Student: The target is a PAAR domain-containing protein from Enterobacteriaceae. Its site mixes nonpolar patches with charged side chains and exposed backbone. How can a binder cover the greasy parts while giving buried polar groups a partner?

The target sequence is: MKQYTNEFTAQIQASFNEPTFTPEQIASMAESARAIIAEQRETNRLHPVIGIYRFATVGSLTRRGGIVHETNHEAKMQAENGEMMSIALKGDEVVYPDGTTARIATSTGKSKTCKGRGIALVGSKLDNGDEIISTPQSGVMCPVRRGIPFPEDFLADEATA

The starting minibinder is: MFLDLPAGHELYQLPNGSMVLWRNDKEEDDYIQVYFWRPGDPPPEDESVFGDATPEQIRAIRAIFEAAAR

The two are predicted to dock like this:
Amino acid sequence: MKQYTNEFTAQIQASFNEPTFTPEQIASMAESARAIIAEQRETNRLHPVIGIYRFATVGSLTRRGGIVHETNHEAKMQAENGEMMSIALKGDEVVYPDGTTARIATSTGKSKTCKGRGIALVGSKLDNGDEIISTPQSGVMCPVRRGIPFPEDFLADEATA
Amino acid sequence: MFLDLPAGHELYQLPNGSMVLWRNDKEEDDYIQVYFWRPGDPPPEDESVFGDATPEQIRAIRAIFEAAAR
């Protein structure tokens, strides 16, 4: 299964930050849609997207060769290819080739949750010091906007909270 | 295009043209819901995908979808 990192390519940057609609397209929209686009153009100008964190799922890989294991929770999403994938959450298990395990320790925090548990990301740490480095889905992500800090608990080490 | 919409929705277009809508509605449903639409697909007819959005917000989001899908 193909794996995706948090690489912020020029194509992603352009897609997120450059104007999408022509003046003709905007003029043909309802006034409420034009207002949303105008507000978000200002947001993108002041606080452009400068990075991403992709959602981790079952099948996400870690730096030390672990794999996010099948979950027992209901958090699912449709991947871009139409397959249903289980979203990884804080506390979910990673299994290594030798049969040992670790737990996902950092997440989106309380700002984005399923069943009260933060969503695991590419970049999430495990309780054994390992890190999720890639995920088998490309389309679902959190943006990093310049000048807008994440909440204090975003990807935060539990030892500090 | 990356839009932070009301009620915690995120709407954006990937480089391949696919539209992504995902939301986290902490007050009614503690789940992450994710929807993908390929280029040319109409926006969803089931308005529940927009969560707590008002009819005005839904109309605006649909117009944005239609423009992005072209």

Tutor: We can compare each candidate with the template, the best design so far. All structures and outcomes here are computed, with no affinity measurements behind them.

Student: What does F2W+L3T+N24S do, in the binder's first and third strands?

Tutor: Predicted binding is greatly reduced. In the template, F2 rests against target F16 and P143, L3 against target Q40, and N24 hydrogen-bonds to the target's T113 backbone. The candidate cannot be placed reliably, and no single change can be blamed.

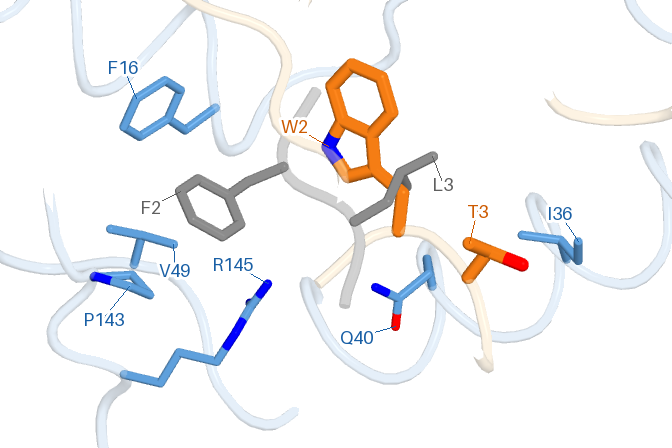
F2W+L3T laid onto the template's pose, with old side chains gray, new ones orange, and target residues, including F16, Q40 and P143, blue. Each close-up shows one of several predicted models, with close polar atoms joined by dashes; only those that persist from model to model count as bonds in the text.

Student: And P15S, in a binder loop?

Tutor: It is strongly disfavored by the calculation. The proline sits against target Q11, I12 and S15, whereas serine yields no dependable binding arrangement. This template may need the ring's packing or its stiffness.

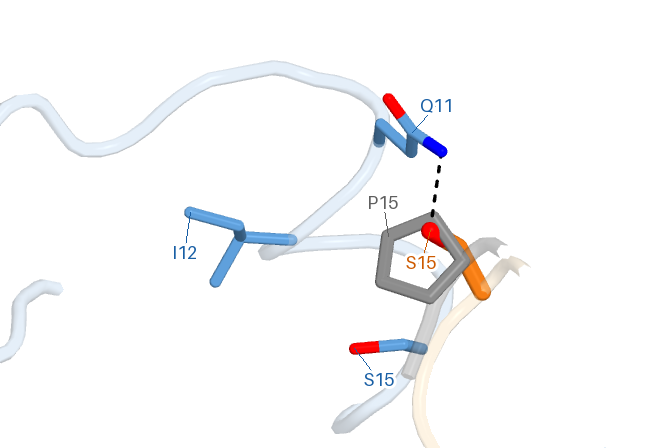
P15S beside target Q11, I12 and S15.

Student: What about L3K?

Tutor: Predicted binding is reduced. Leucine's contact with target Q40 gives way to packing and a backbone hydrogen bond with target E39. Binder F2 also leaves target F16 and P143, suggesting that lysine pulls the first strand out of position.

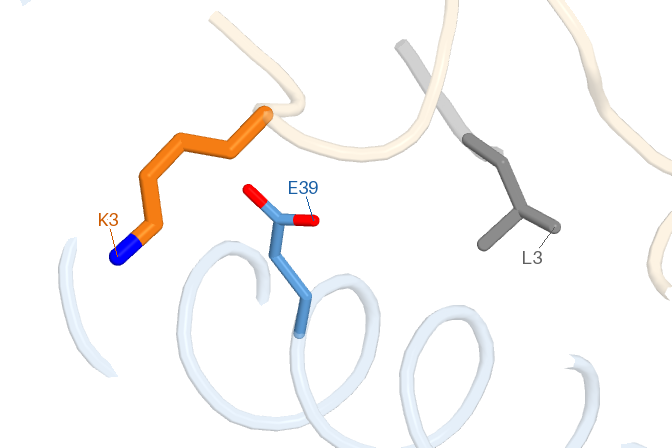
L3K near target E39, with the old binder laid onto the new pose.

Student: How does F2R fare?

Tutor: It is expected to be a weaker binder. Arginine forms a salt bridge with target E39 instead of covering F16 and P143, and binder D4 loses its salt bridge to target R145. The new charge pair apparently cannot repay those losses.

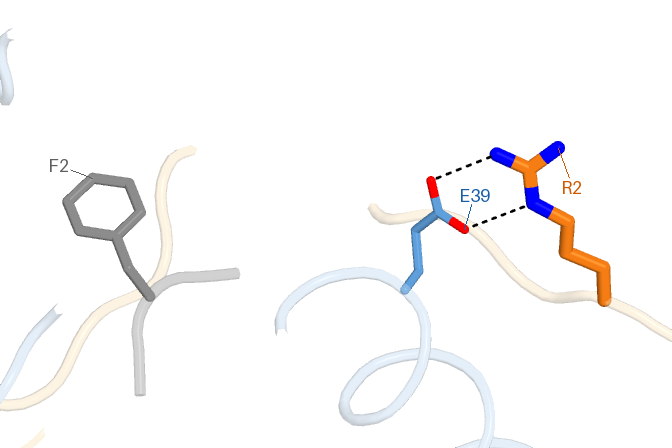
F2R near target E39, with the old binder laid onto the new pose.

Student: What happens with F2I+F36Y, in the first and fourth strands?

Tutor: Predicted binding is improved, and this becomes the template. I2 keeps target F16 and P143 and adds packing against V49 and R145, so its branched hydrocarbon may fit that patch well. Y36 retains target A79 and E80 but gives up Q78, G139 and V140. The credit belongs to the pair.

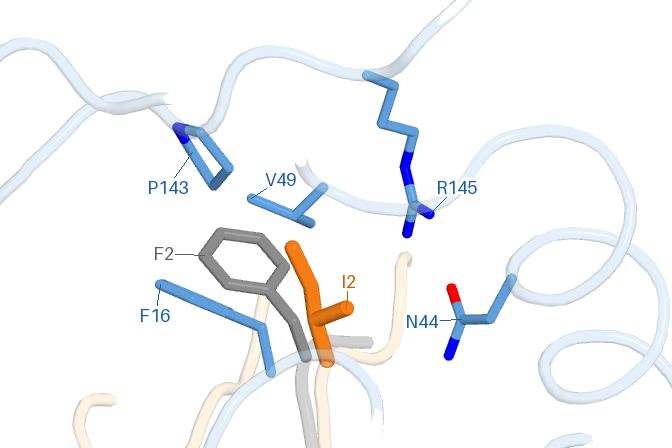
F2I among target F16, V49, P143 and R145.

Student: And A67L, in the binder's helix?

Tutor: Predicted binding is essentially unchanged, so alanine stays. Both residues touch target F21 and M29, and leucine trades a backbone hydrogen bond to target Q25 for packing against it. The extra bulk brings no evident benefit.

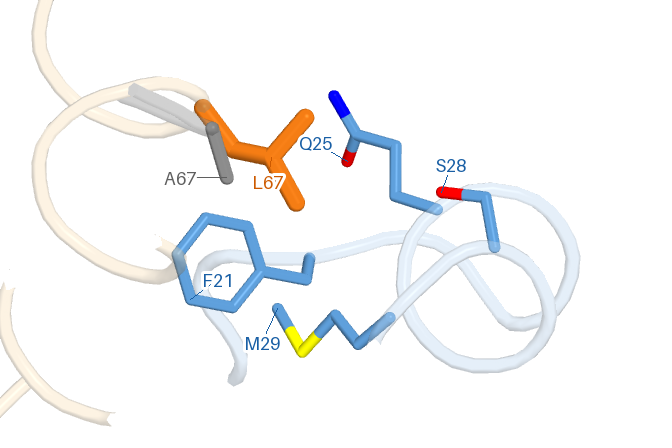
A67L beside target F21, Q25 and M29.

Student: What about I2W+L14V+I32V, across three strands?

Tutor: Together they are predicted to diminish binding. W2 reaches target F16 and P143 but loses V49 and R145. V14 still meets target G139, while V32 loses isoleucine's packing against target F55 and C114. All remain hydrophobic, so shape is a plausible cause.

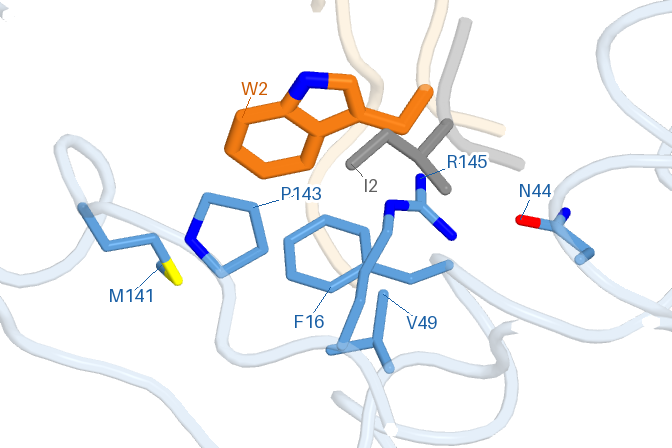
I2W among target F16, V49, P143 and R145.

Student: How does I2R+D29Y compare?

Tutor: The calculation disfavors it. Arginine again abandons the nonpolar patch for target E39. In the fourth strand, D29's backbone hydrogen bond with target K115 disappears, and tyrosine finds no lasting partner. The arginine result echoes F2R, though either change could contribute.

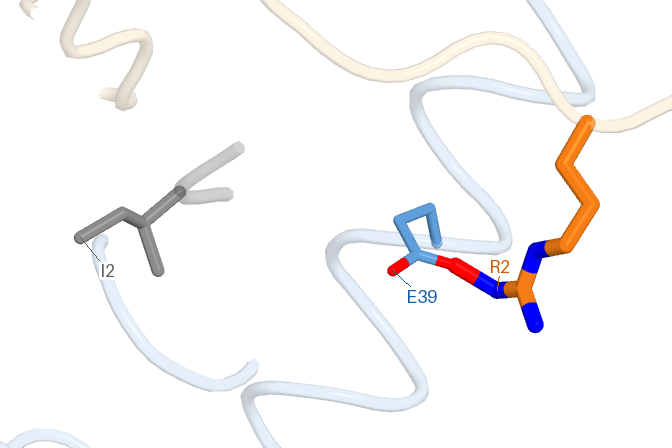
I2R near target E39, with the old binder laid onto the new pose.

Student: And I2T+Y31F+Y36R?

Tutor: That combination is predicted to be very harmful. It replaces I2 on the target's F16 patch, Y36 against target A79 and E80, and Y31, which has no consistent contact in this template. No trustworthy complex emerges, leaving the cause unresolved.

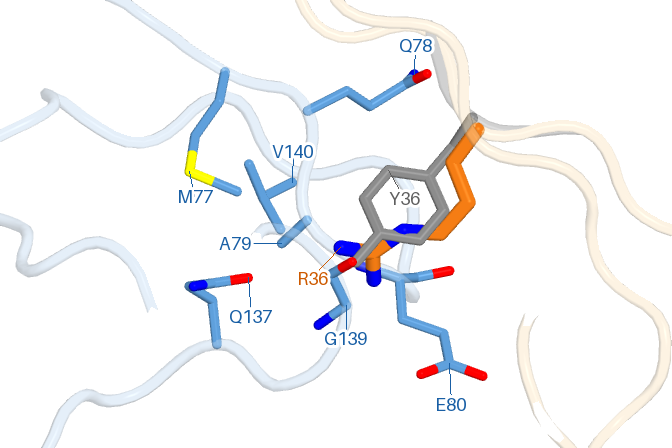
Y36R near target Q78, A79 and E80.

Student: What does V20L do, in the third strand?

Tutor: Predicted binding is sharply reduced. Valine only grazes target G139, yet with leucine the binder has no reliable placement. The contacts do not explain so large an effect.

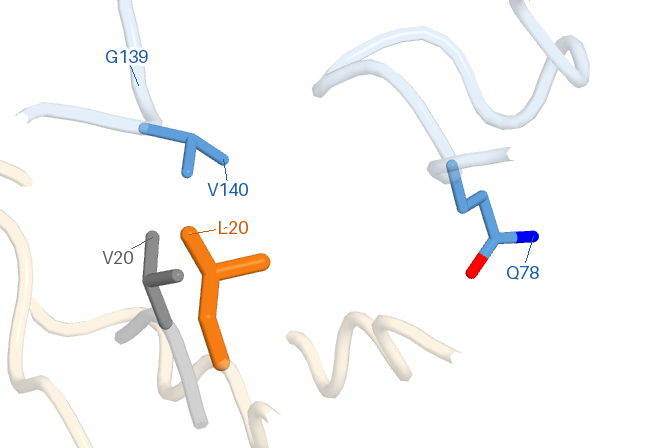
V20L near target Q78, G139 and V140.

Student: What about L14G+R38L, in the second strand and a loop?

Tutor: It is predicted to be harmless, but the template stays. L14's packing against target G139 and R38's hydrogen bond to the target's E80 backbone both vanish. The binder shifts, and new contacts, including its W22 against target M77, may compensate.

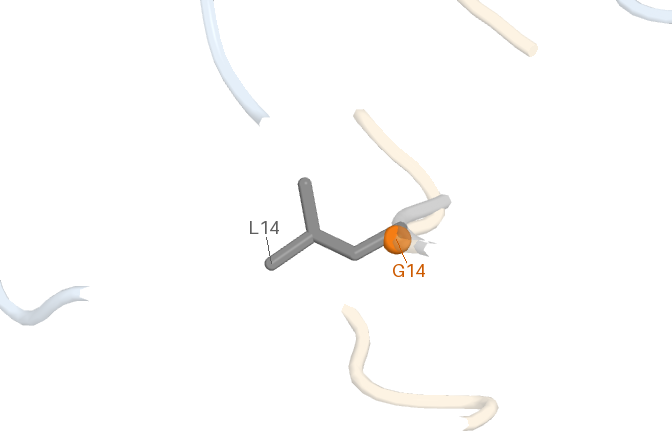
L14G with the old binder laid onto the new pose and no target residue close enough to draw.

Student: And V20Q?

Tutor: This change is predicted to boost binding and is carried forward. Where valine hardly reaches the target, glutamine hydrogen-bonds to the backbone of target Q78. Binder L14 and N16 also gain contacts with target E80. An amide can satisfy exposed backbone as valine and leucine cannot, which may explain the difference.

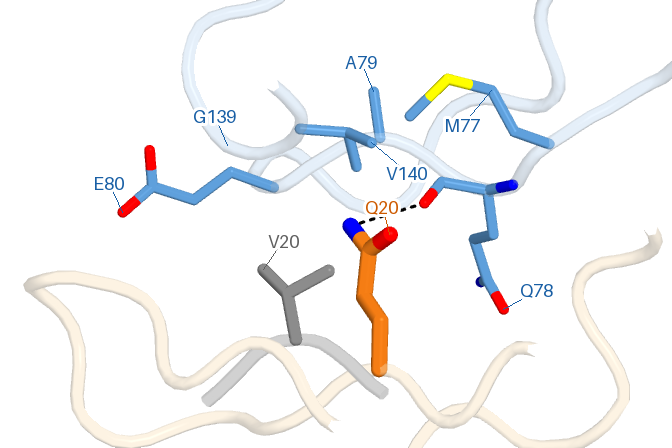
V20Q among target M77, Q78, E80 and G139.

Student: How does Y12M+Y36R fare?

Tutor: Predicted binding is about the same, and neither is kept. In the second strand, M12 preserves packing against target V140 without tyrosine's hydrogen bond to the target's M141 backbone. R36 still lies against target Q78 and hydrogen-bonds to it instead of to the E80 backbone. Arginine is thus tolerated here in this combination.

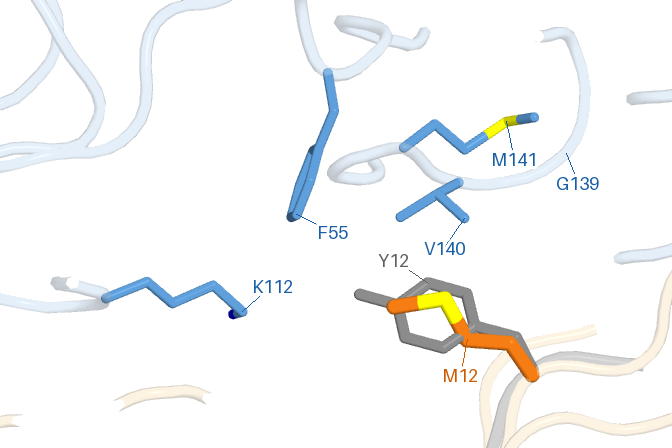
Y12M near target G139, V140 and M141.

Student: What about I2E?

Tutor: The calculation is neutral, so isoleucine stays. Glutamate keeps the contacts with target F16 and P143 and adds a salt bridge to R145, while binder Y12 loses its hold on target V140 and M141. Unlike arginine, glutamate has an opposite charge beside the patch, which may let it stay there.

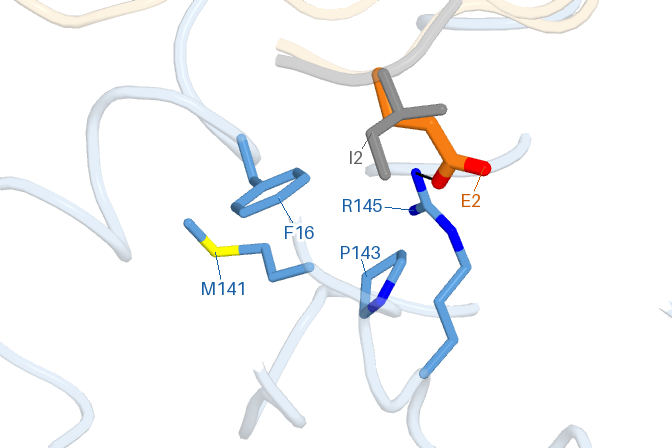
I2E beside target F16, P143 and R145.

Student: And D4E+Q13R, in the first two strands?

Tutor: Predicted binding is effectively unchanged, and so the template holds. E4 loses aspartate's backbone hydrogen bond to target Q40 and only brushes I36. R13 turns a marginal contact with target T20 into a hydrogen bond to its backbone. Gain and loss may cancel.

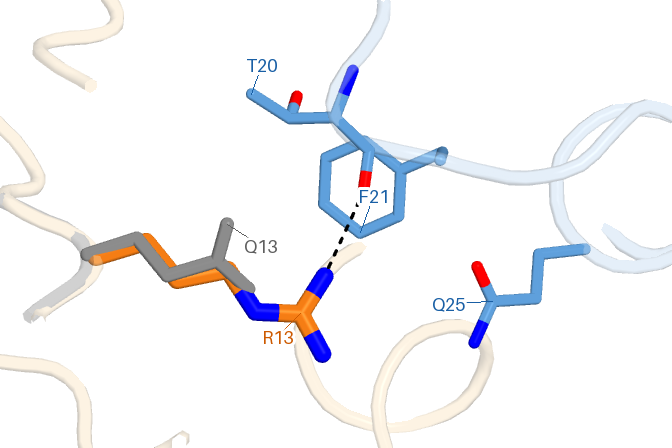
Q13R near target T20, F21 and Q25.

Student: What happens with D4E+Y12F+P15S?

Tutor: It is favored by the calculation and becomes the template. F12 keeps target V140 and packs against M141 instead of hydrogen-bonding to its backbone. E4 loses its backbone bond to target Q40, but binder I2 gains one and also reaches target M141. Binder Q20 loses its bond to target Q78. Better nonpolar packing may outweigh the losses, though no change is isolated.

As for P15S, proline in the preceding template merely skims target E80, as serine now does. With its original packing already gone, there may be less to lose.

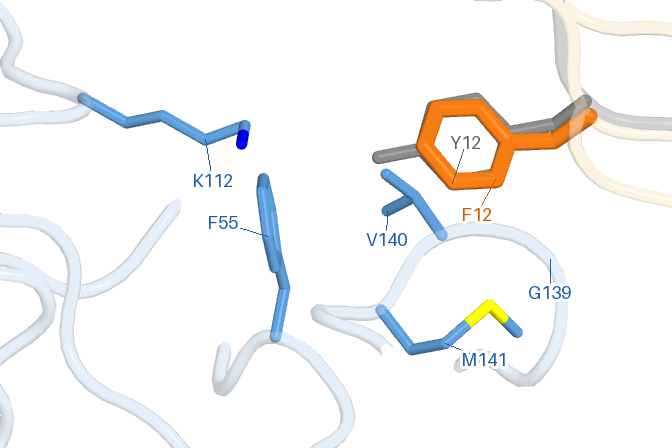
Y12F among target F55, V140 and M141.

Student: How about L3I+N24D?

Tutor: The pair is predicted to be harmless but is not adopted. Binder position 3 moves from target I36, I37 and Q40 to F21, and D24 loses asparagine's hydrogen bond to the target's S111 backbone. A backbone bond between binder D29 and target G116 may help offset that.

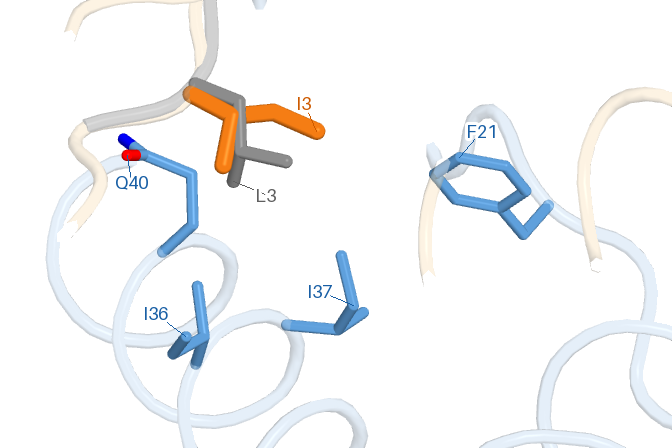
L3I among target F21, I36, I37 and Q40.

Student: And N16D+Q20E+Y31D?

Tutor: This candidate is expected to bind more weakly. D31 keeps target K112 and T113 but loses the ring's packing against F55 and I119. In the loop, D16 hydrogen-bonds to the target's N81 backbone instead of E80, while E20, like Q20, makes only glancing contacts. Lost aromatic packing and added negative charge near target E80 are both plausible causes. The template stays.

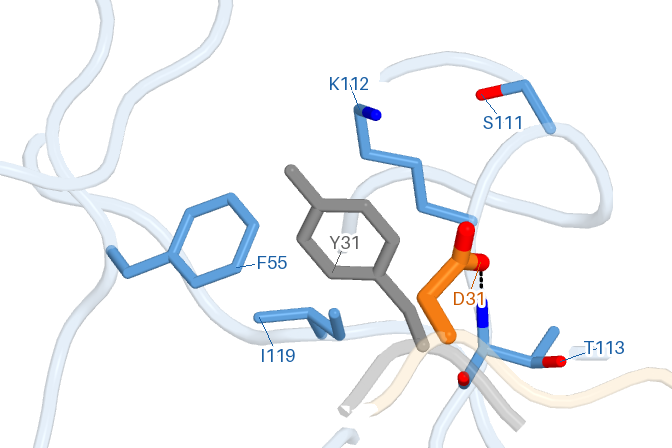
Y31D beside target F55, K112, T113 and I119.

Student: Which design is best overall?

Tutor: The one carrying F2I+D4E+Y12F+P15S+V20Q+F36Y. Its predicted binding is greatly improved over the start, and its interface is modelled with confidence.

Its sequence is: MILELPAGHELFQLSNGSMQLWRNDKEEDDYIQVYYWRPGDPPPEDESVFGDATPEQIRAIRAIFEAAAR

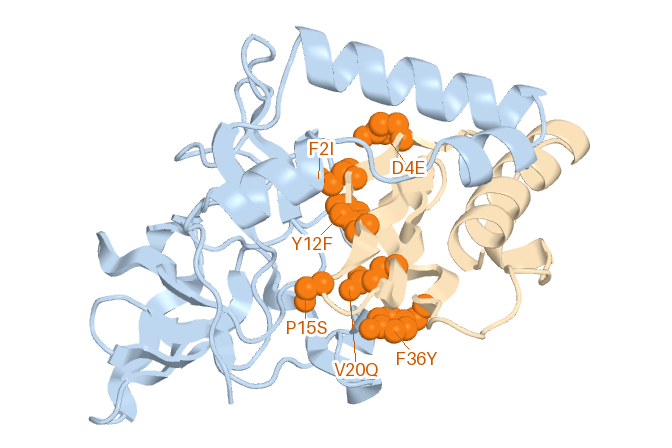
The whole final complex, with the target pale blue, the binder pale orange, and side chains that differ from the start as orange spheres.

Student: So what does this target want from a binder?

Tutor: The predictions favor well-fitted nonpolar contacts bordered by polar ones. Binder I2 covers target F16, M141 and P143, L3 meets target I36 and I37, and F12 lies on target V140 and M141. The binder's aromatic W22 and Y31 share target F55, and Y36 spans target Q78 to E80. On the helix, I64 and A67 meet target M29, with alanine large enough at 67.

Among polar groups, binder E10 and D30 pair with target K112 and K115, and D29 hydrogen-bonds to the nearby target backbone. At binder position 20, the predictions favor glutamine over valine and especially leucine, although its hydrogen bond does not persist.

They disfavor arginine at binder position 2, lysine at 3, and serine at 15 while the proline there is packed against the target. Tryptophan at 2, valine at 32 and acids at 16, 20 and 31 also call for caution, though that evidence comes only from combined changes.